Interviewer: The starting design is a nanobody, and its target is the UPF0235 protein VDG1235_2232 from Verrucomicrobiota.

Target: MPSSPTSQHILSVKVLPNASRSEIAGWLEDGSLKIRIQSPPQDGKANKALIAFLAKETGVSKNQISIARGETSRQKLIAFERLSSSQWQRLPRP

Starting design: QVQLVETGGGLVQPGGSLRLSCTASGFTYKYPVMTWYRQAPGKQRELVAVIAGKDNFTNYTDSVRGRFTISRDNTKNMVYLQMNSLKPEDTAVYYCNVPGYSSWGQGTQVTVSS

The two are predicted to dock like this:
């Protein structure tokens, strides 16, 4: 039986708002991916920009990405739904 | 490189319990996100439980909430999954993983059958 090419994934991120541009800035000691976001620090705006950025980086739709924990915190768990292995691997490795 | 070894699987009756262990090595992170996934034959690998951060934030897929408990000992790089009230639907190979890494261990088979 051919397997589905997609699965759910969880990513820990640390968000740094007010950046000049959105970019992945490497892995932190706590196992989080550090992400600079070109957006004001208000949680709603930074969260929207973060989801848009991750959708672009992985090639998925925004509706496949949600914030599972830390919606009002710079430290967040991000859930990706229906991600292929190749989409997941577009994120940098440590 | 990251290495993951899952143990503790076995054959168990419905309603029984098992405790899975995951030994992880090759990390440079103090409080990594650790996950348990499972894959039944012919199905996608699915998330079961996650533990994250210094405060041990936990979350579970709905089908196991209240029955399974994830825990860890970061001083030993060990992650555990206590599985209670097991059902035939829990039959799968169970894997531990660190998000951001594509390496998987061999997994440990859990079979729930009368």
């Amino acid at each position: 039986m051919p397997s589905s090419p997609t699965s759910q994934h969880i990513l820990s991120v640390k968000v740094l708002p007010n950046a000049s541009r959105s970019e992945i800035a490497g892995w932190l000691e706590d196992g989080s991916l550090k992400i600079r976001i070109q957006s004001p620090p208000q949680d709603g705006k930074a969260n929207k920009a973060l989801i848009a950025f991750l959708a672009k980086e992985t090639g998925v739709s925004k509706n496949q990405i949600s914030i599972a924990r830390g919606e009002t915190s710079r430290q967040k768990l991000i859930a990706f739904e229906r991600l292929s292995s190749s989409q997941w691997q577009r994120l940098p490795r440590p | 490189q990251v290495q993951l070894v899952e143990t503790g699987g076995g054959l168990v009756q419905p309603g029984g319990s098992l405790r899975l262990s995951c030994t992880a090595s090759g990390f440079t992170y103090k409080y990594p996100v650790m996950t348990w996934y499972r894959q039944a034959p012919g199905k996608q690998r699915e998330l079961v439980a996650v533990i994250a951060g210094k405060d041990n934030f936990t979350n579970y897929t709905d089908s196991v909430r209240g029955r399974f408990t994830i825990s860890r000992d970061n001083t030993k790089n060990m992650v555990y999954l206590q599985m209670n009230s097991l059902k035939p639907e829990d039959t799968a190979v169970y894997y531990c993983n660190v998000p951001g890494y594509s390496s998987w261990g061999q997994g440990t088979q859990v079979t729930v059958s009368s």

How does it sit?

Designer: The prediction cannot place it reliably on the target. Every structure and outcome here is computed, and none comes from an assay. Numbering runs sequentially along each chain, without an antibody scheme.

Interviewer: Each step mutates the incumbent, the best binder so far. Rank G100P, in CDR3, against the start: which binds more strongly?

Designer: The variant, by a wide predicted margin, so it becomes the incumbent. Proline nestles against target W27, W88 and P94, and its backbone hydrogen-bonds to W88. Its ring probably stiffens the loop while fitting this nonpolar patch.

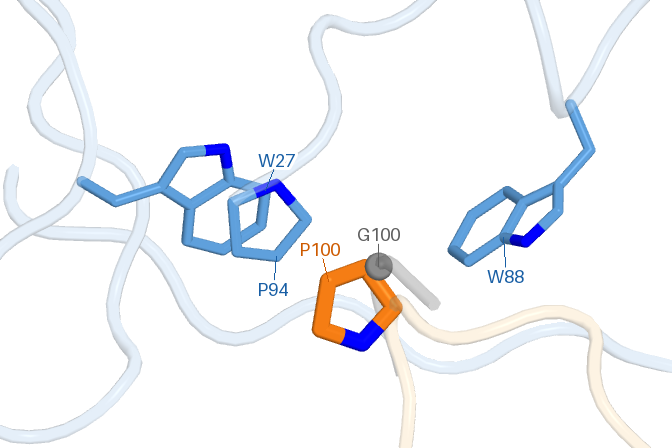
G100P with target W27, W88 and P94; close-ups show the old side chain gray, the new one orange and target residues blue. Here and below, any dashes link polar atoms that lie close in one sampled model; a bond that most other predictions lack is treated as absent in the text.

Interviewer: F57, in the binder's CDR2, rests on target R69 and L77. Predict the consequence of F57D.

Designer: Weaker engagement is expected. Aspartate keeps R69 but leaves L77, and binder D55 loses its salt bridge to R69. A short, charged group probably covers these strand residues poorly.

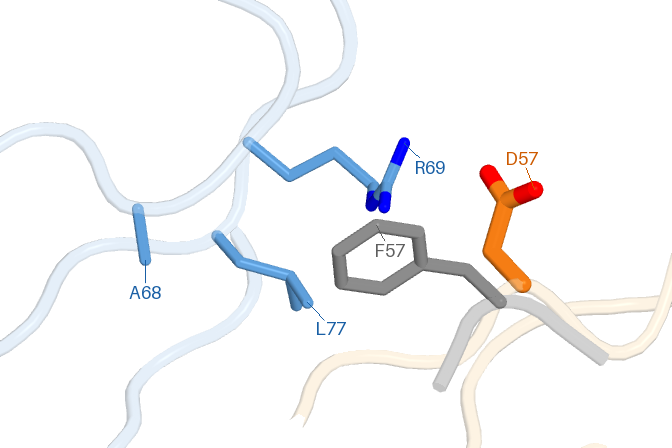
F57D with target A68, R69 and L77.

Interviewer: Is binding better after F57E, at the same spot?

Designer: No, it is predicted to be worse. Glutamate forms a salt bridge with target R69, but binder D55 loses its own. Position 57 again leaves target L77, so it seems to sacrifice packing merely to swap bridges.

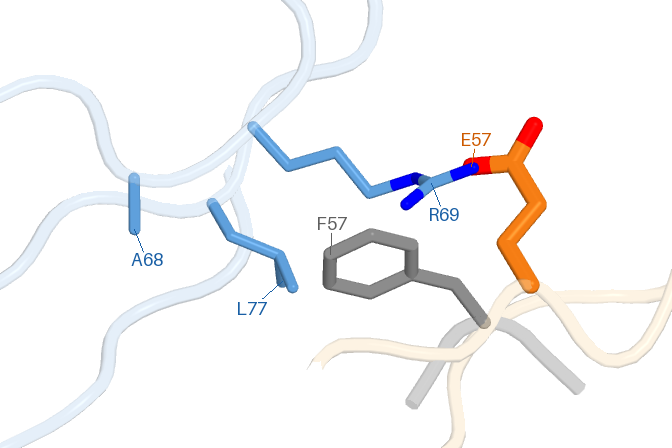
F57E with target A68, R69 and L77.

Interviewer: Binder P100 touches target W27, W88 and P94. Is binding impaired by P100Q?

Designer: Yes, in the prediction. Glutamine keeps W27 and hydrogen-bonds to the backbone of target G31, but gives up W88 and P94. Framework contacts with target T6 and S7 also go, suggesting that this loop helps seat the whole binder.

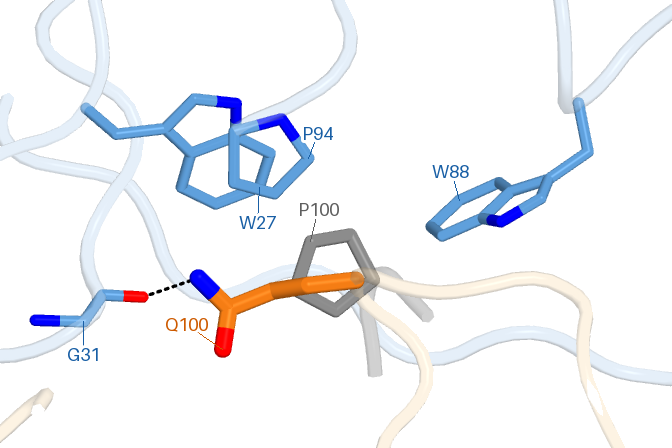
P100Q with target W27, G31, W88 and P94.

Interviewer: Back at the contact with target R69 and L77, what is the effect of F57W?

Designer: Neutral, as modelled, so phenylalanine stays. Tryptophan covers both residues too, and its extra bulk apparently adds nothing.

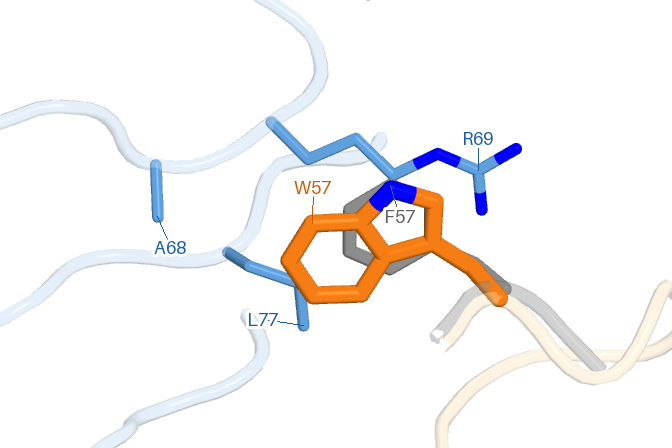
F57W with target A68, R69 and L77.

Interviewer: P99, in CDR3, leans on target I10. How does P99D rank against the incumbent?

Designer: The incumbent is predicted to bind more strongly. Aspartate meets target W88 instead, and framework contacts with target T6 and S7 disappear. Proline may hold a loop shape that lets both regions engage together.

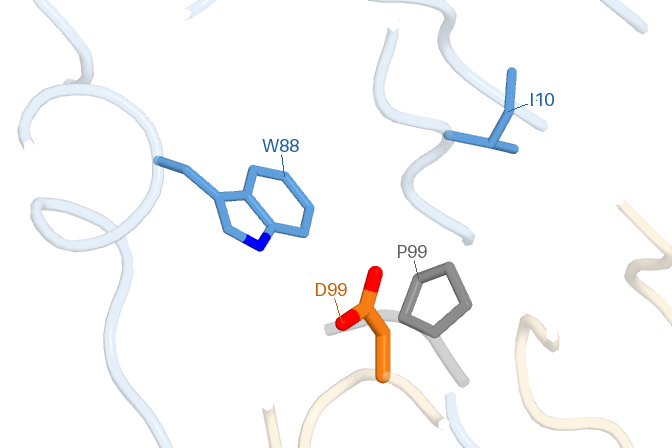
P99D with target I10 and W88.

Interviewer: Y101, also in CDR3, lies against target P94. What do you predict for Y101R?

Designer: Much weaker computed engagement. Arginine only grazes target W88, and the binder shifts, losing framework contacts with target P5, T6 and S7. A long, charged side chain may be hard to accommodate beside the nonpolar patch.

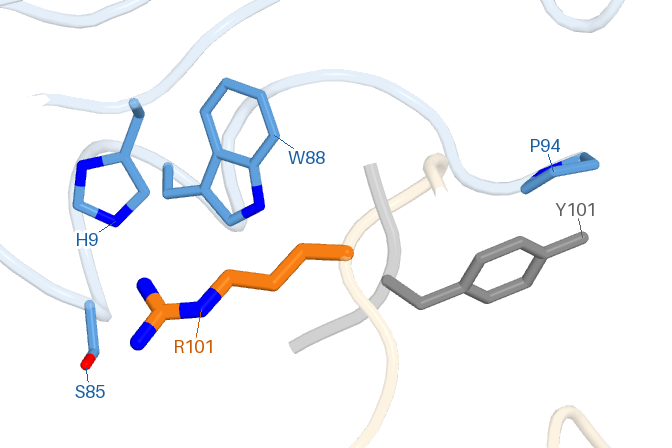
Y101R with target H9, S85, W88 and P94.

Interviewer: Its CDR3 neighbour S102 just brushes target W88 and Q89. Is binding better after S102D?

Designer: Better, yes, by prediction, and the mutation joins G100P in the incumbent. Aspartate hydrogen-bonds to Q89 on the target's helix, probably because it reaches farther than serine and readily accepts a bond from an amide.

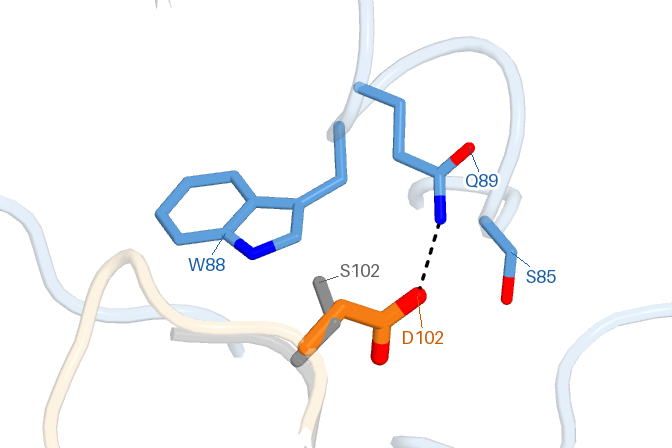
S102D with target S85, W88 and Q89.

Interviewer: Does P99R, replacing the proline on target I10, impair binding?

Designer: Yes, the predicted loss is large. Arginine finds no stable partner, and binder L47 also comes off I10, although CDR1 gains contacts. With both charges faring badly, proline's compact, nonpolar shape seems to matter.

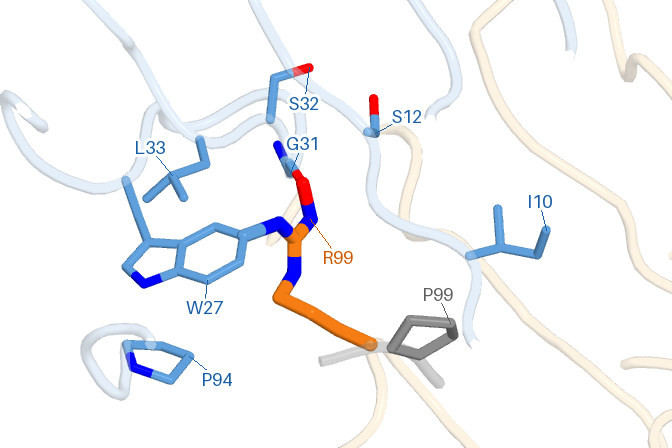
P99R with target residues including I10, W27 and P94.

Interviewer: V33, in CDR1, sits at the edge of contact with target I10, S12 and L77. What is the effect of V33K?

Designer: Strongly negative, as computed. The binder can no longer be placed with confidence, so there are no contacts to interpret. Lysine may be too long or too charged for that space.

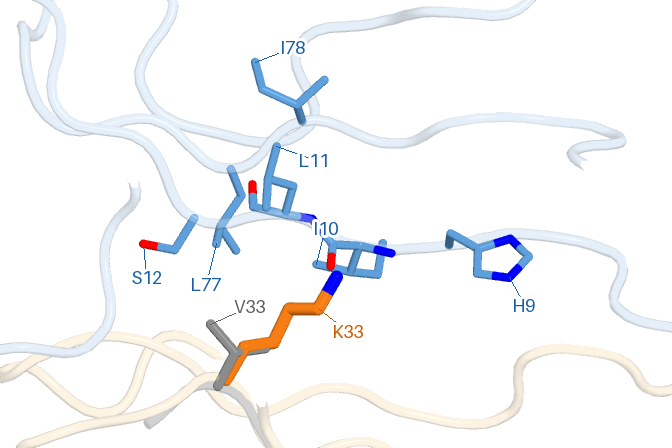
V33K laid onto the earlier design's pose, with target residues including I10, S12 and L77.

Interviewer: Y101S removes the ring that meets target P94. Which binds more strongly, variant or incumbent?

Designer: Neither; the predictions look equivalent, and tyrosine stays. Serine merely skims target W88. The ring thus appears dispensable, and arginine's trouble probably comes from what it adds.

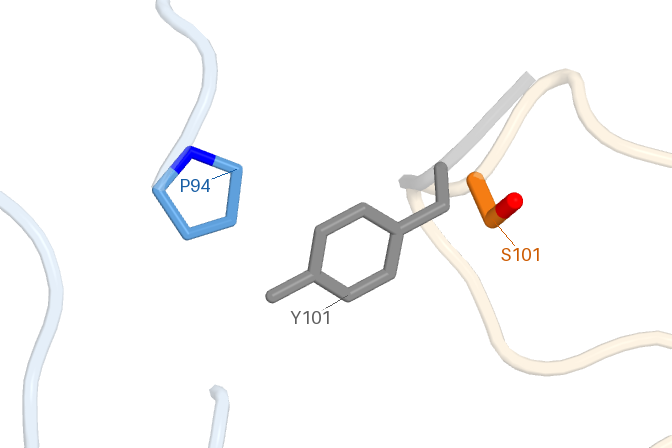
Y101S with target P94.

Interviewer: Predict the consequence of P100L, where proline meets target W27, W88 and P94.

Designer: Far weaker engagement is expected. Leucine retains W27 and P94 but loses W88, whose hydrogen bond passes to the backbone of binder P99. Being nonpolar is apparently not enough here.

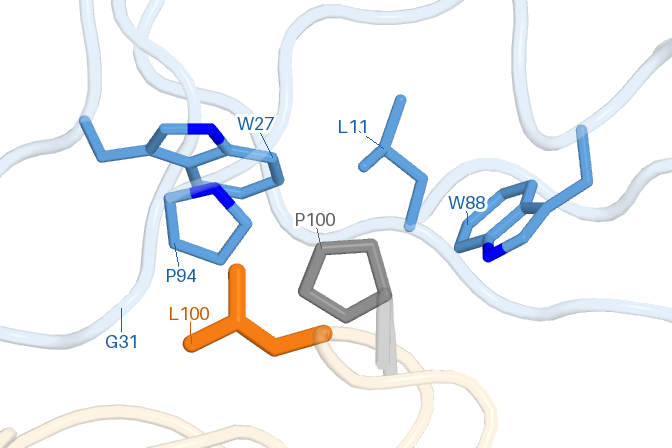
P100L with target residues including W27, W88 and P94.

Interviewer: Is binding better after V33T, at the valine lightly touching target I10, S12 and L77?

Designer: Not better; it is modelled as about unchanged, so valine stays. Threonine makes the same faint contacts. It is close to valine in shape, which suggests that a small polar group fits where lysine does not.

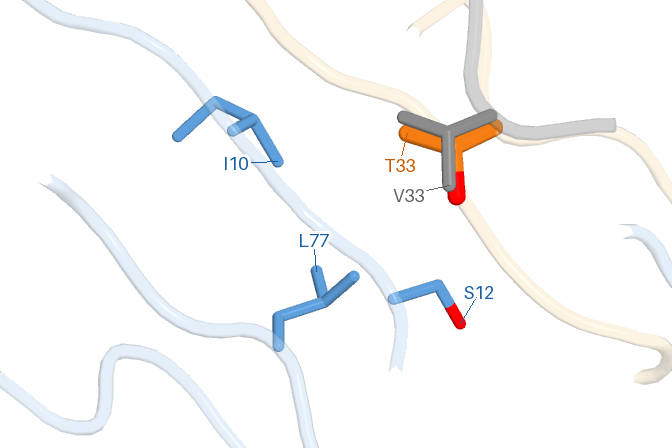
V33T with target I10, S12 and L77.

Interviewer: Y29, in the binder's CDR1, rests against target D30 and G31. Is binding impaired by Y29N?

Designer: Yes, predicted binding falls. Asparagine keeps D30 but loses G31, probably because it lacks the ring's broad surface.

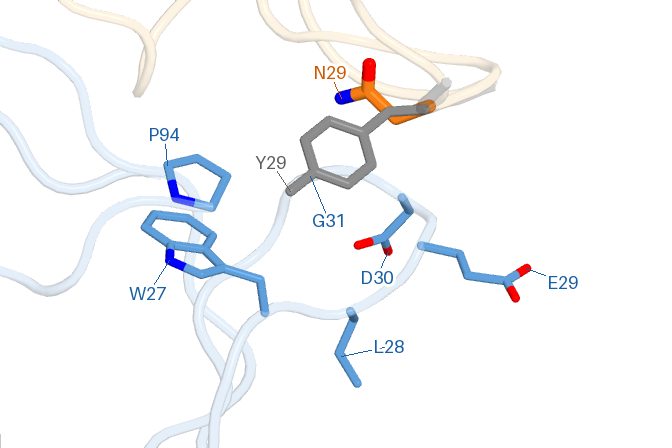
Y29N with target W27 through G31 and P94.

Interviewer: What does P100I do, in place of the proline on target W27, W88 and P94?

Designer: Negative, in the prediction. Like leucine, isoleucine misses W88, and binder P99 also leaves target I10. New CDR1 contacts apparently do not make up for this.

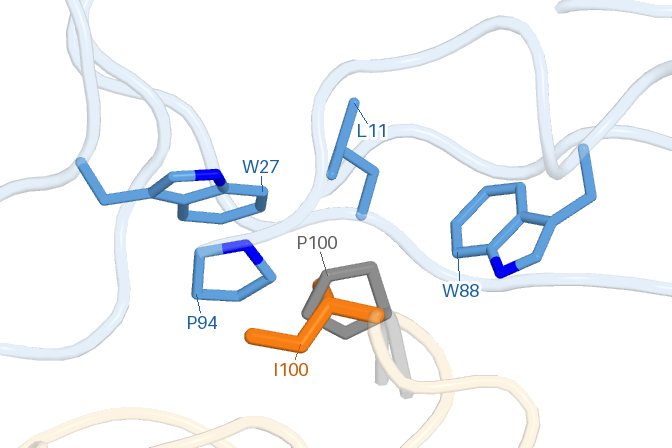
P100I with target L11, W27, W88 and P94.

Interviewer: Rank P100V against that same proline.

Designer: The incumbent is predicted to bind far more strongly. Valine also holds only target W27 and P94, so a size near proline's seems no substitute for its ring. The contacts do not explain why valine costs more than isoleucine.

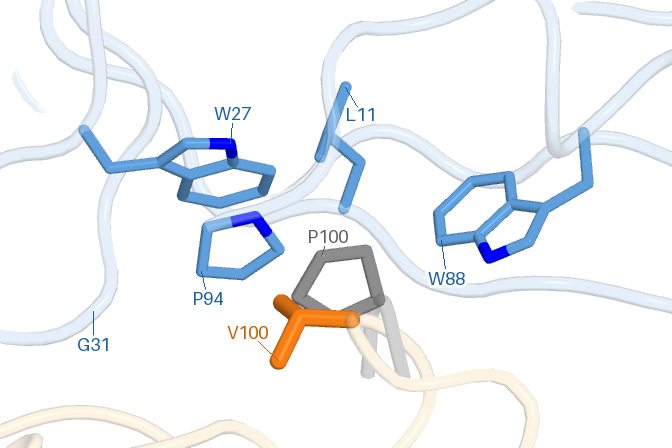
P100V with target residues including W27, W88 and P94.

Interviewer: And what consequence do you predict for P100N, on the same patch?

Designer: Much weaker modelled engagement. Like glutamine, asparagine touches target W27 and bonds to the backbone of G31 while abandoning W88 and P94. That polar bond seems a poor exchange for proline's fit.

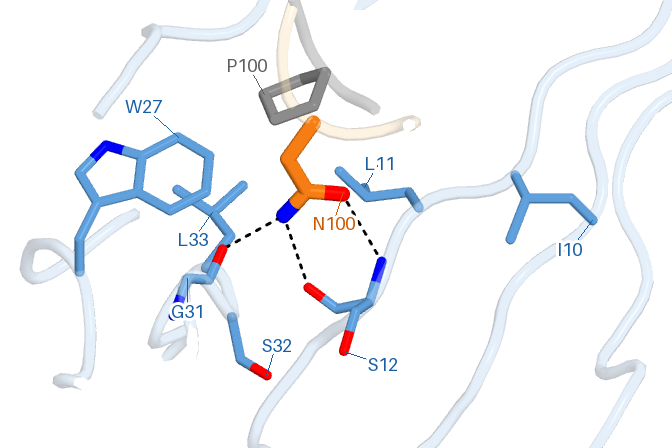
P100N with target residues including W27 and G31.

Interviewer: Is binding better after Y29F, at the tyrosine on target D30 and G31?

Designer: Yes, it is predicted to be far better, and the mutation is carried forward. Phenylalanine lies against target W27, G31 and P94. Binder K30 and Y31 gain backbone-to-backbone hydrogen bonds with target E29 and D30, respectively. Dropping the hydroxyl probably lets the ring settle into the nonpolar patch, drawing the two loops together.

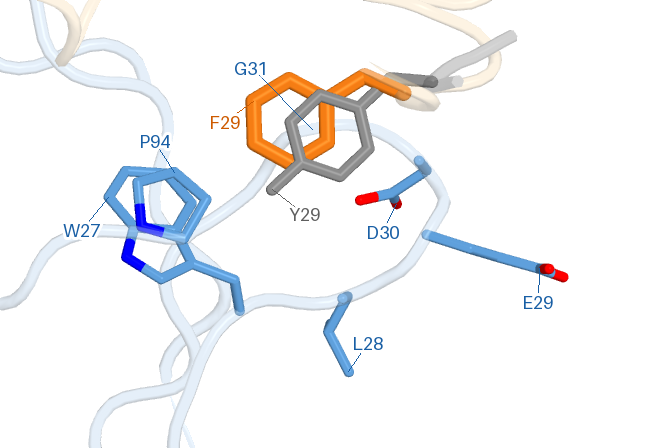
Y29F with target W27 through G31 and P94.

Interviewer: With that ring now on target W27, G31 and P94, is binding impaired by F29T?

Designer: Yes, severely, as computed. Threonine touches only target D30, and both new backbone bonds vanish. This supports the idea that the ring anchors CDR1.

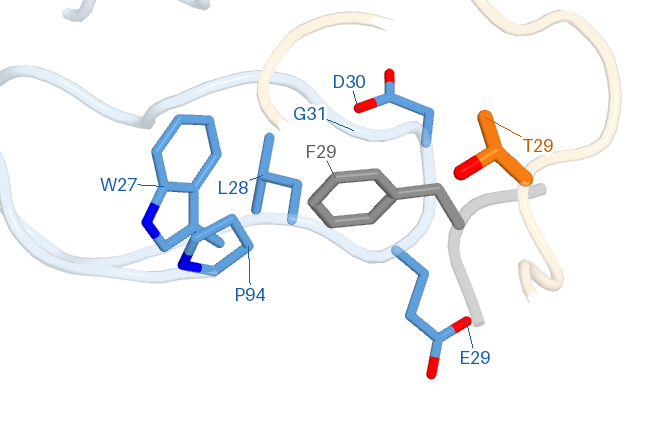
F29T with target W27 through G31 and P94.

Interviewer: Which design comes out best over all the steps?

Designer: The one carrying Y29F, G100P and S102D. It is predicted to bind far better than the start, with a confidently modelled interface.

Final design: QVQLVETGGGLVQPGGSLRLSCTASGFTFKYPVMTWYRQAPGKQRELVAVIAGKDNFTNYTDSVRGRFTISRDNTKNMVYLQMNSLKPEDTAVYYCNVPPYDSWGQGTQVTVSS

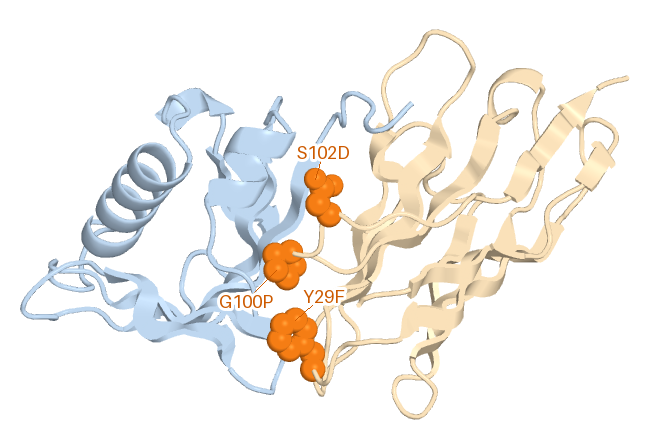
The whole final complex, with the target pale blue, the binder pale orange and the side chains that differ from the start as orange spheres.

Interviewer: What does this target want from a binder?

Designer: The predictions favor closely fitting nonpolar rings on the target's W27, W88 and P94 patch. That means proline at binder position 100, where every replacement loses W88, and phenylalanine at 29, which comes with backbone pairing along CDR1. Nearby they favor proline at 99, against target I10 and W88, and aspartate at 102, which in the final complex hydrogen-bonds to target S85 and Q89.

On target R69 and L77, they favor an aromatic side chain at binder position 57, with binder D55 supplying the salt bridge. Binder framework residues Y37, Q39, Q44, R45 and L47 hold the target's stretch from S4 to I10, partly through backbone bonds, though no mutation tests them directly.

Binder position 33 tolerates threonine, and 101 tolerates serine. The predictions argue against lysine at 33, arginine at 101, either charge at 99, acids at 57, small polar residues at 29, and giving up the proline at 100.